Redesigning a minibinder against a YceI-like protein

The target, a lipid/polyisoprenoid-binding YceI-like domain-containing protein from Myxococcota (possibly one domain of it): MDNTTITSTPSAISSQAARWTIDASHSSVSFSVRHMMISNVRGGFAGVAGEVTYDPRRPEASRVSATIDAASIHTREDKRDEHLRSADFFDVEAHPTITFASRSVRRRGEGLDVVGDLTIRGVSREVTLAVSELSGEHDDPYGNRRLGAAATTKIRRSDFGMSFNAVLETGGVLVGDEISITLDIQLIKQA

The starting design, an 88-residue minibinder: SHEKYDRLIDSVLGIHRKIPKETFKELVNLAVKIALSDDMEEKRRAYARVIEILRELQEKYPQHRDEFQEIIEIAERLLALDEAEAAQ

Predicted complex (target, then binder):
């Protein structure tokens, strides 16, 4: 039946895109927002998962898909975390996941701009992740092939329907609209 | 900066949907005054007003009594810390 000559494919020389999975336990998604005149509120999410397709010779062909468990938000204050999970902010009962899906990737000097759709509270907006560091590929002691990436972006809460605030006697508002986001991601290569 | 007051402020913000809008506005502004004031007498009056409002809210909204009690306790602990600092 199978008279075709079967040759071993040499290991790809190449440049074929490889699939990478986010290592949640060694990755962080962090944010900060200002409480006017009082403090910066800082926090993160523990439940990040996702996949990256990446070819180091053609990084522009890369794809990024990620999800975050919105309920995993933490800021070191239990009362703040409860409020952030509520309908005033992430509304995690109705919108349990935050998602990102890339549309395009462009080189920017030694880094990359990953443009994609960020969805929070069921509202999608285009954002650009400014990837500033890519580690070289390396092996860990357990036989996994790893790659590290650091990225930043900024968003506005009001663009995602998170308009909660409190009016101060001075005429301003307590909670800033701009959120600074920092990503430190470890990726494990898939077979 | 003023992060020791974060728990009071966050606890007040968290009851936004459980109390009347004008009461919420008053409580937030008292908590901010507590966080930013350098005048201990002004702080004492603001703490007293916060606690007074929360006790009235406990009577009016008994279904939230425990949460209001937690905020009272936070305010009382912060007042004691502020008084100790002022005495040094």
């Amino acid at each position: 039946m199978d008279n075709t000559t079967i040759t071993s494919t040499p290991s790809a020389i190449s440049s074929q895109a490889a699939r990478w999975t986010i290592d949640a336990s060694h990755s962080s998604v962090s944010f900060s927002v200002r409480h006017m005149m009082i403090s910066n509120v800082r926090g993160g999410f523990a439940g990040v998962a996702g996949e990256v397709t990446y070819d180091p010779r053609r990084p522009e062909a890369s794809r990024v898909s990620a999800t975050i468990d919105a309920a995993s938000i933490h800021t070191r204050e239990d009362k703040r975390d409860e409020h952030l999970r509520s309908a005033d902010f992430f509304d995690v009962e109705a919108h349990p996941t935050i998602t990102f899906a890339s549309r395009s990737v462009r080189r920017r000097g030694e880094g990359l701009d990953v443009v994609g759709d960020l969805t929070i509270r069921g509202v999608s907006r285009e954002v650009t992740l400014a990837v500033s560091e890519l580690s070289g590929e390396h092996d860990d002691p357990y036989g996994n092939r790893r790659l590290g990436a650091a990225a930043t972006t900024k968003i506005r809460r009001s663009d995602f329907g998170m308009s909660f605030n409190a009016v101060l006697e001075t005429g301003g508002v307590l909670v800033g609209d701009e959120i600074s986001i920092t990503l430190d991601i470890q990726l494990i290569k898939q077979a | 900066s003023h992060e020791k007051y974060d728990r009071l402020i966050d606890s007040v913000l968290g009851i936004h949907r459980k109390i009347p809008k004008e009461t919420f506005k008053e409580l937030v502004n008292l908590a901010v005054k507590i966080a930013l004031s350098d005048d201990m007498e002004e702080k004492r009056r603001a703490y007293a007003r916060v606690i007074e409002i929360l006790r009235e809210l406990q009577e009016k909204y008994p279904q939230h009594r425990d949460e209001f009690q937690e905020i009272i306790e936070i305010a009382e602990r912060l007042l004691a810390l502020d008084e100790a600092e002022a005495a040094q």

The site on the target combined a helical stretch carrying Lys79, Arg80, Glu82 and His83, loops carrying Glu77 and Asp88, the region around His35 and Met36, and a largely hydrophobic loop that included Phe164, Leu168 and Leu174. The binder faced it mainly with its first two helices and the loop between them.

In each round, a script made a substitution in the parent sequence, meaning the best design so far, and only an improvement was carried forward. All structures and binding effects here came from computation, not measurement.

The first round tried F24I in the binder's second helix, where Phe24 rested against the target's Phe164. Built from the parent sequence, the variant was predicted to be the weaker binder. Ile24 made no steady contact with the target, and new packing elsewhere did not make up for it. The shorter, branched side chain probably could not span a gap that the aromatic ring had filled.

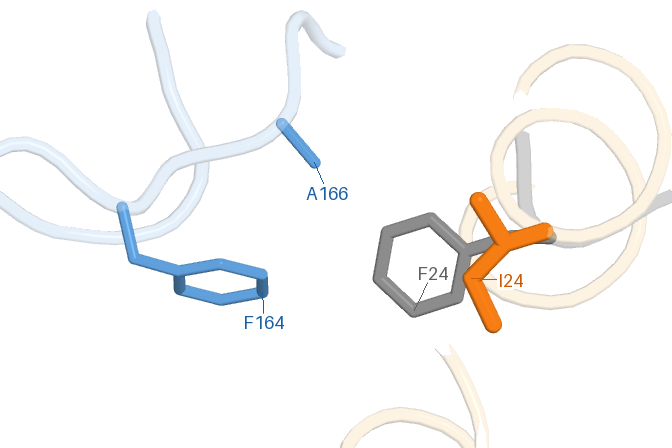
F24I near Phe164 and Ala166 of the target, with the old side chain in gray, the new one in orange and target residues in blue. Only one of the repeated predictions is pictured each time, with dashes for its possible hydrogen bonds; the text goes by what most predictions agree on, which may be fewer bonds.

Next came D10Y in the first helix, replacing an aspartate that lay against the target's Arg80 and formed a salt bridge with it. Predicted binding after D10Y was stronger, and the substitution joined the parent sequence. Tyr10 still touched Arg80, but also reached the target's Lys79 and His35, hydrogen bonding to the latter. A broad ring with a polar tip apparently offered more here than the charge pair had.

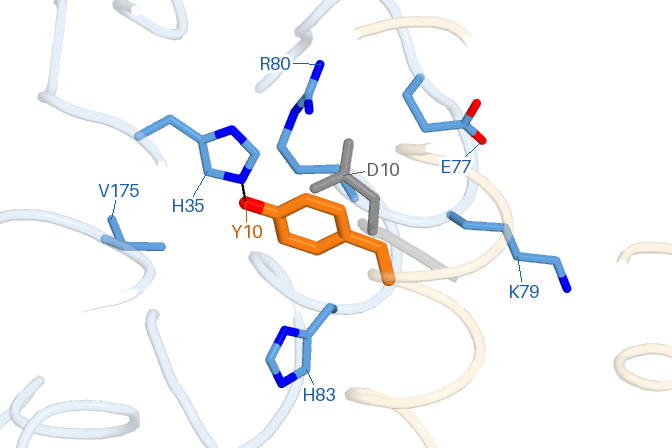
D10Y among the target's His35, Lys79, Arg80 and His83.

V32W enlarged a second-helix valine that touched the target's Met36. Versus the parent sequence, it was predicted to bind worse. Trp32 met the target's Gly172 instead of Met36, which suggests that the bulky indole could not settle where the compact valine had fitted.

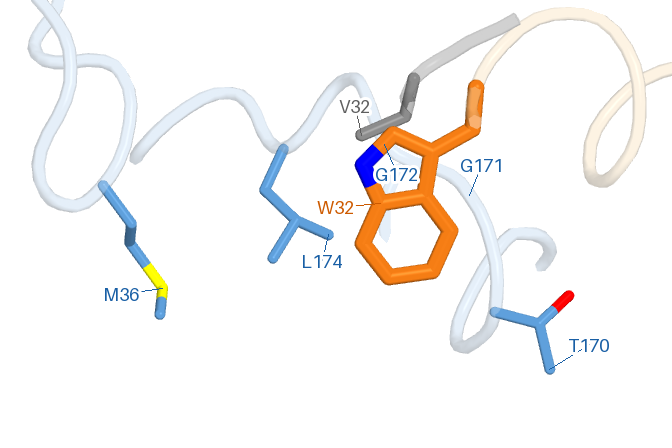
V32W with the target's Met36, Gly172 and Leu174.

R7A trimmed an arginine in the first helix. Arg7 lay along the target's Glu77 and Lys79, forming a salt bridge with the first while bringing its positive charge close to the second. Once R7A was introduced, the design became a weaker binder in the prediction. Ala7 only grazed those residues, so the lost packing and polar contact likely outweighed any relief from repulsion.

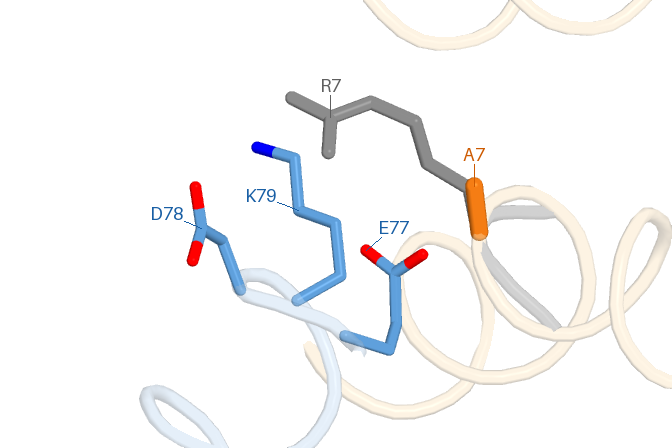
R7A beside the target's Glu77, Asp78 and Lys79.

V28T put a hydroxyl in place of a methyl group on a second-helix valine with no steady target contact in the parent sequence. In terms of predicted binding, it left the design about on par, and Val28 stayed. Thr28 just brushed the target's Ala166, probably too lightly to matter.

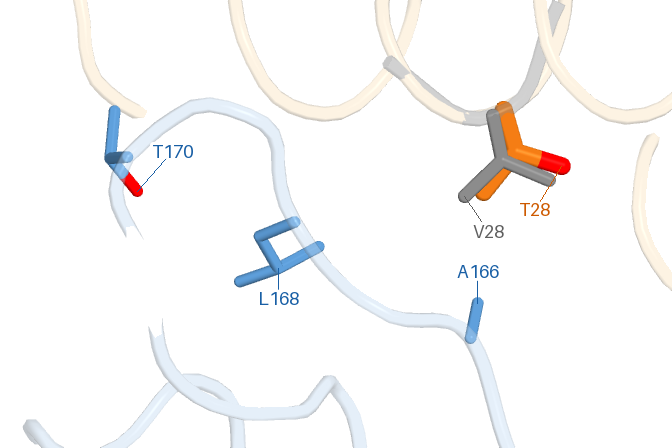
V28T near the target's Ala166, Leu168 and Thr170.

L13Y changed a first-helix leucine nestled against the target's His83, Phe164 and Leu174. Under L13Y, computed binding was essentially unaffected, so the leucine was retained. Tyr13 kept those partners and added a hydrogen bond to the target's His35, while the binder's Arg17 and Val28 gained contacts with the target's Ala87 and Leu174, respectively. The contacts alone did not explain why these additions brought no benefit.

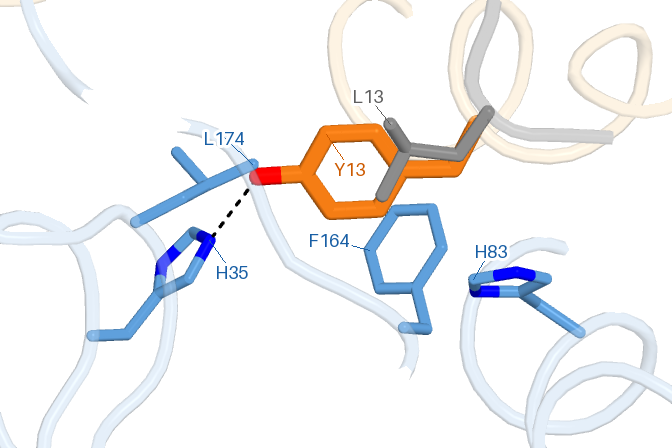
L13Y among the target's His35, His83, Phe164 and Leu174.

The H16I variant altered the loop after the binder's first helix, where His16 hydrogen bonded to the target's Asp88 and leaned on its Phe164. Toward the target, it was modelled as a weaker binder than the parent sequence. Ile16 preserved the Phe164 contact, but a hydrocarbon side chain cannot donate a hydrogen bond, making the lost link to Asp88 the likely cost.

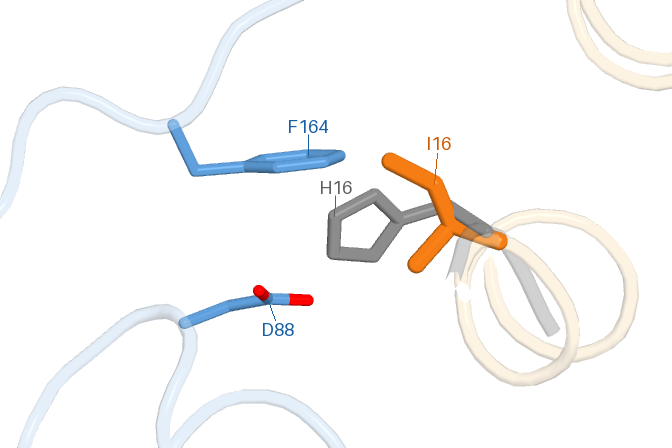
H16I with the target's Asp88 and Phe164.

R7E reversed the charge of the binder's Arg7, which paired with the target's Glu77 and lay against its Lys79. Binding after R7E was predicted to be weaker. Glu7 still touched Glu77, but now set one negative charge beside another. That repulsion, in place of an attraction, plausibly outweighed a new contact between the binder's Ser11 and the target's Lys79.

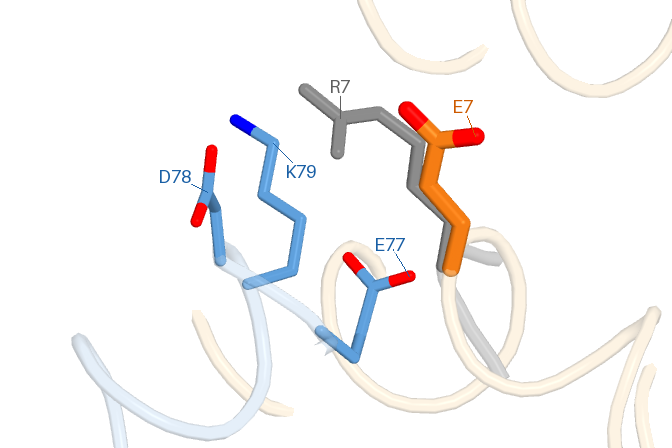
R7E beside the target's Glu77, Asp78 and Lys79.

G14L added a side chain to a first-helix glycine that only skimmed the target's His83. Compared with the parent sequence, it bound better in the model and was carried forward. Leu14 settled against Lys79, Glu82 and His83 on the target's helix, and the binder's Tyr10 now reached His83 too. Leucine probably filled an empty patch of the interface, and may also have steadied the binder, since it favors a helix much more than glycine does.

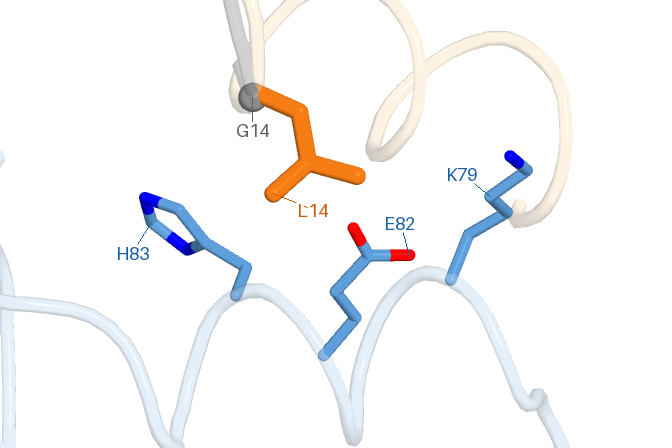
G14L facing the target's Lys79, Glu82 and His83.

L79E placed a charge in the binder's fourth helix, at a leucine with no lasting contact with the target. With it introduced, the design was predicted to be neither a tighter nor a weaker binder, and it was not kept. The binder's Glu79 found no target partner either, as expected for a position away from the interface.

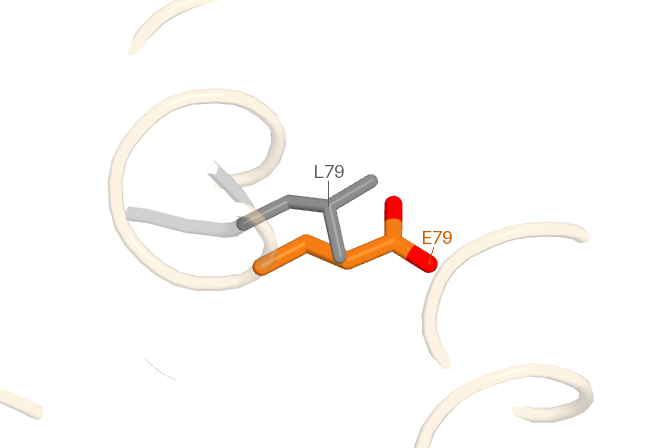
L79E, with no target residue close enough to be drawn.

L14K swapped the binder's new leucine, seated against the target's Lys79, Glu82 and His83, for lysine. In terms of predicted binding, this made the design far inferior to the parent sequence. Lys14 gained a salt bridge with Glu82, but stopped packing against Lys79 and put a like charge near it. The binder's Tyr10 also lost the target's His83. An uncharged side chain seemed to suit this patch because it could cover the carbon chains of both charged neighbors without repelling either.

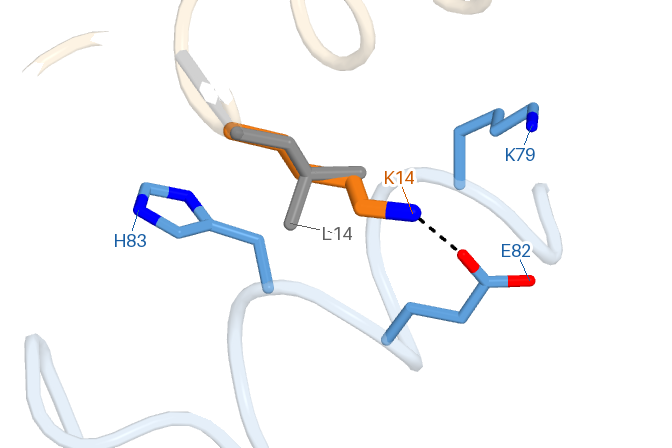
L14K facing the target's Lys79, Glu82 and His83.

A84E changed an alanine in the binder's fourth helix that had no steady hold on the target. Under A84E, modelled binding was about the same, and the parent sequence stood. Glu84 also stayed clear of the target, presumably too distant for its charge to count.

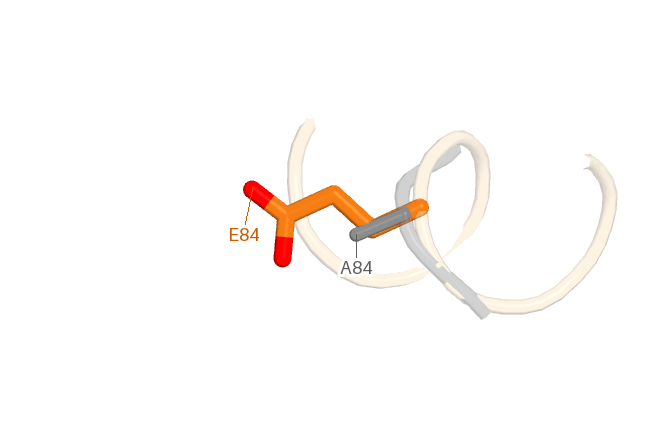
A84E, with no target residue near enough to show.

The K25E variant reversed a charge in the binder's second helix, where Lys25 made no consistent target contact. It was computed to be neither stronger nor weaker than the parent sequence and was set aside. Glu25 picked up no steady partner, suggesting that even a helix used for binding can have positions where charge matters little.

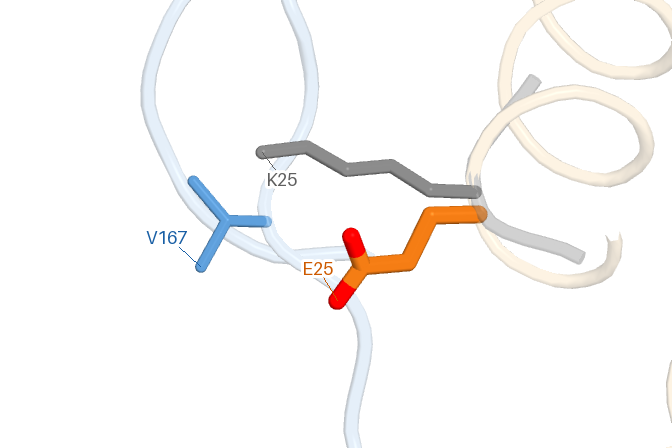
K25E near the target's Val167.

R7H returned to the binder's Arg7, with its salt bridge to the target's Glu77 and its contact with Lys79. Expected binding after R7H was about the same, so arginine remained. His7 touched both target residues and hydrogen bonded to Glu77, although the binder's Leu36 lost the target's Met36. Read alongside alanine and glutamate, this suggested that the position needed some bulk and a favorable polar contact with Glu77, which did not have to be a salt bridge.

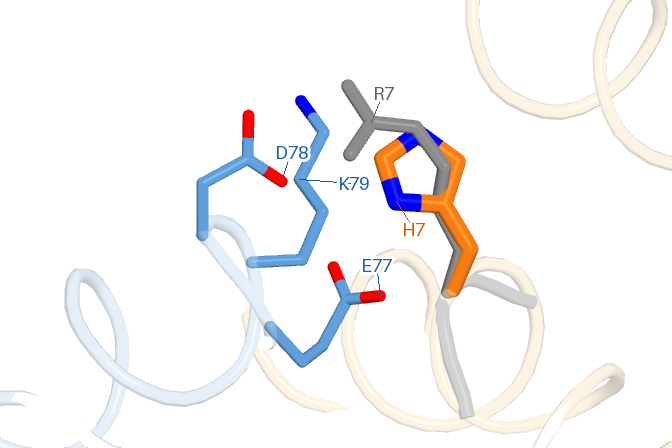
R7H beside the target's Glu77, Asp78 and Lys79.

L13Q brought an amide to the spot where the binder's Leu13 met the target's His83, Phe164 and Leu174. Versus the parent sequence, it was predicted to bind worse. Gln13 kept those neighbors and hydrogen bonded to the target's His35 and His83, but the binder's Ile9, Tyr10 and Val32 each lost some packing. Burying an amide means stripping away its water, a cost the new bonds may not have repaid. Tyrosine, tolerated earlier, had at least offered a nonpolar ring.

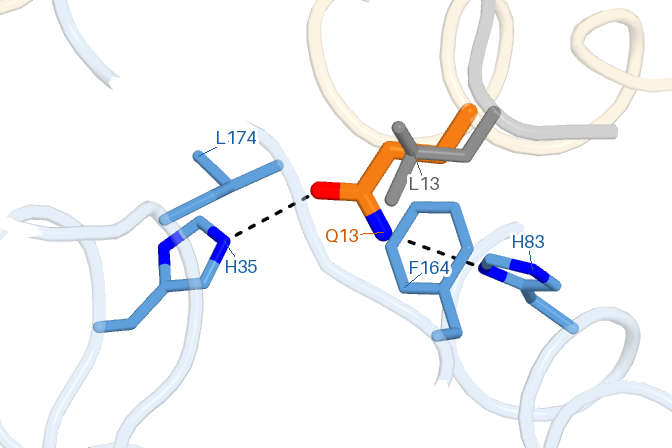
L13Q among the target's His35, His83, Phe164 and Leu174.

Y10F removed the hydroxyl from the binder's Tyr10, which hydrogen bonded to the target's His35 and lay against His35, Lys79, Arg80 and His83. Once it was introduced, the design became a weaker binder in the model. Phe10 kept most of the packing but lost the hydrogen bond and His83. Elsewhere, the binder's Ile9 left the target's Leu174, and its Arg7 gained a salt bridge to the target's Asp78. Part of tyrosine's value therefore seemed to lie in its hydroxyl.

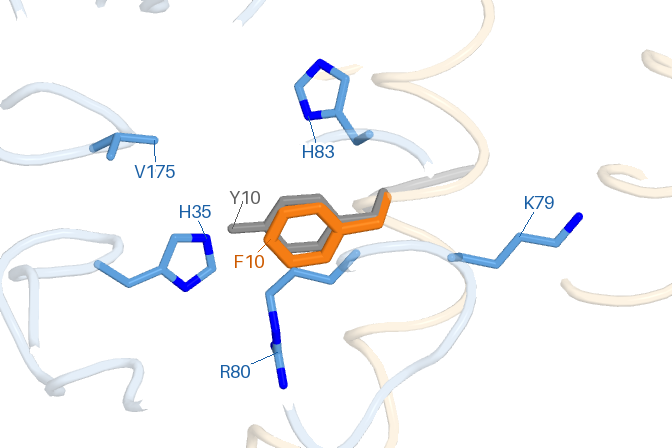
Y10F among the target's His35, Lys79, Arg80 and His83.

I15L exchanged a first-helix isoleucine, which had no steady target contact, for its isomer. In terms of predicted binding, it made the design superior to the parent sequence, and it was adopted. Leu15 did not engage the target either, though the binder's Glu3 gained a salt bridge with the target's Arg76 and its Ile9 lost the target's Leu174. These shifts did not clearly explain the gain. Leucine's greater preference for helices is one possibility.

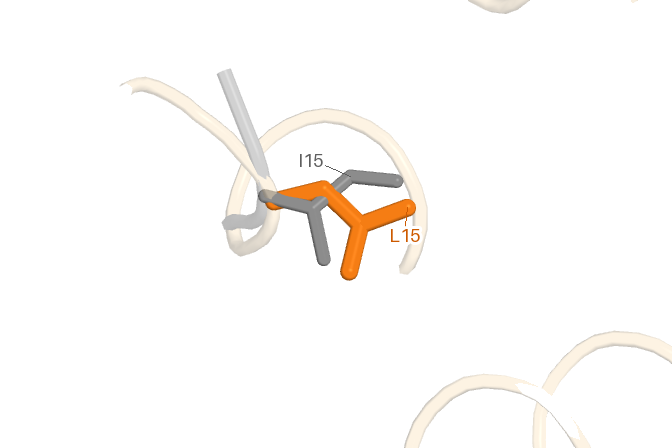
I15L, with no target residue close enough to be drawn.

N29W replaced a second-helix asparagine that rested on the target's Glu169 and hydrogen bonded to its backbone. Under N29W, predicted binding was far worse. Trp29 made no steady target contact, and the binder's Tyr10 and Phe24 lost their packing against the target's His35 and Phe164, respectively. The large ring probably could not fit so near the loop's backbone and disturbed how the whole binder sat.

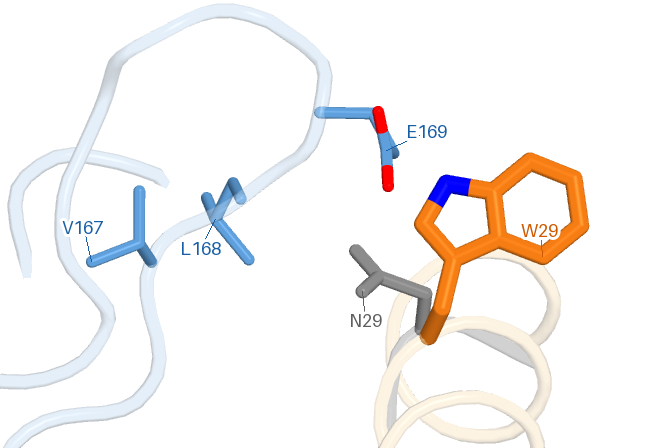
N29W near the target's Val167, Leu168 and Glu169.

The best design overall carried D10Y, G14L and I15L. It was predicted to bind far better than the starting design, and its interface was modelled with confidence.

The final sequence: SHEKYDRLIYSVLLLHRKIPKETFKELVNLAVKIALSDDMEEKRRAYARVIEILRELQEKYPQHRDEFQEIIEIAERLLALDEAEAAQ

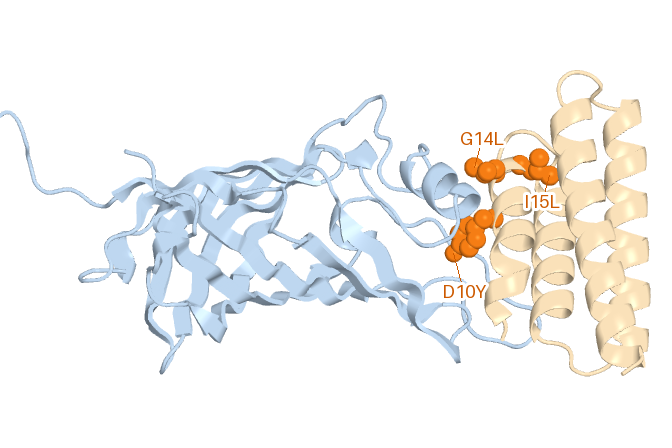
The whole final complex, with the target in pale blue, the binder in pale orange and the side chains from D10Y, G14L and I15L as orange spheres.

Taken together, the predictions favored a first helix that covered the target's helical stretch with well-fitted side chains. On the binder, that meant tyrosine at position 10, with its hydroxyl reaching the target's His35, and an uncharged leucine at 14. Position 13 suited leucine or tyrosine, and position 7 suited arginine or histidine as a partner for the target's Glu77. Leucine was preferred to isoleucine at 15 despite making no steady contact.

Beyond that helix, the predictions favored keeping the binder's His16 for the target's Asp88, aromatic Phe24 for Phe164, small polar Asn29 for the Glu169 backbone and compact Val32 for Met36. The substitutions tried at binder positions 25, 28, 79 and 84 made little difference. The changes to avoid, by these predictions, were alanine or glutamate at 7, glutamine at 13, tryptophan at 32 and, above all, lysine at 14 or tryptophan at 29.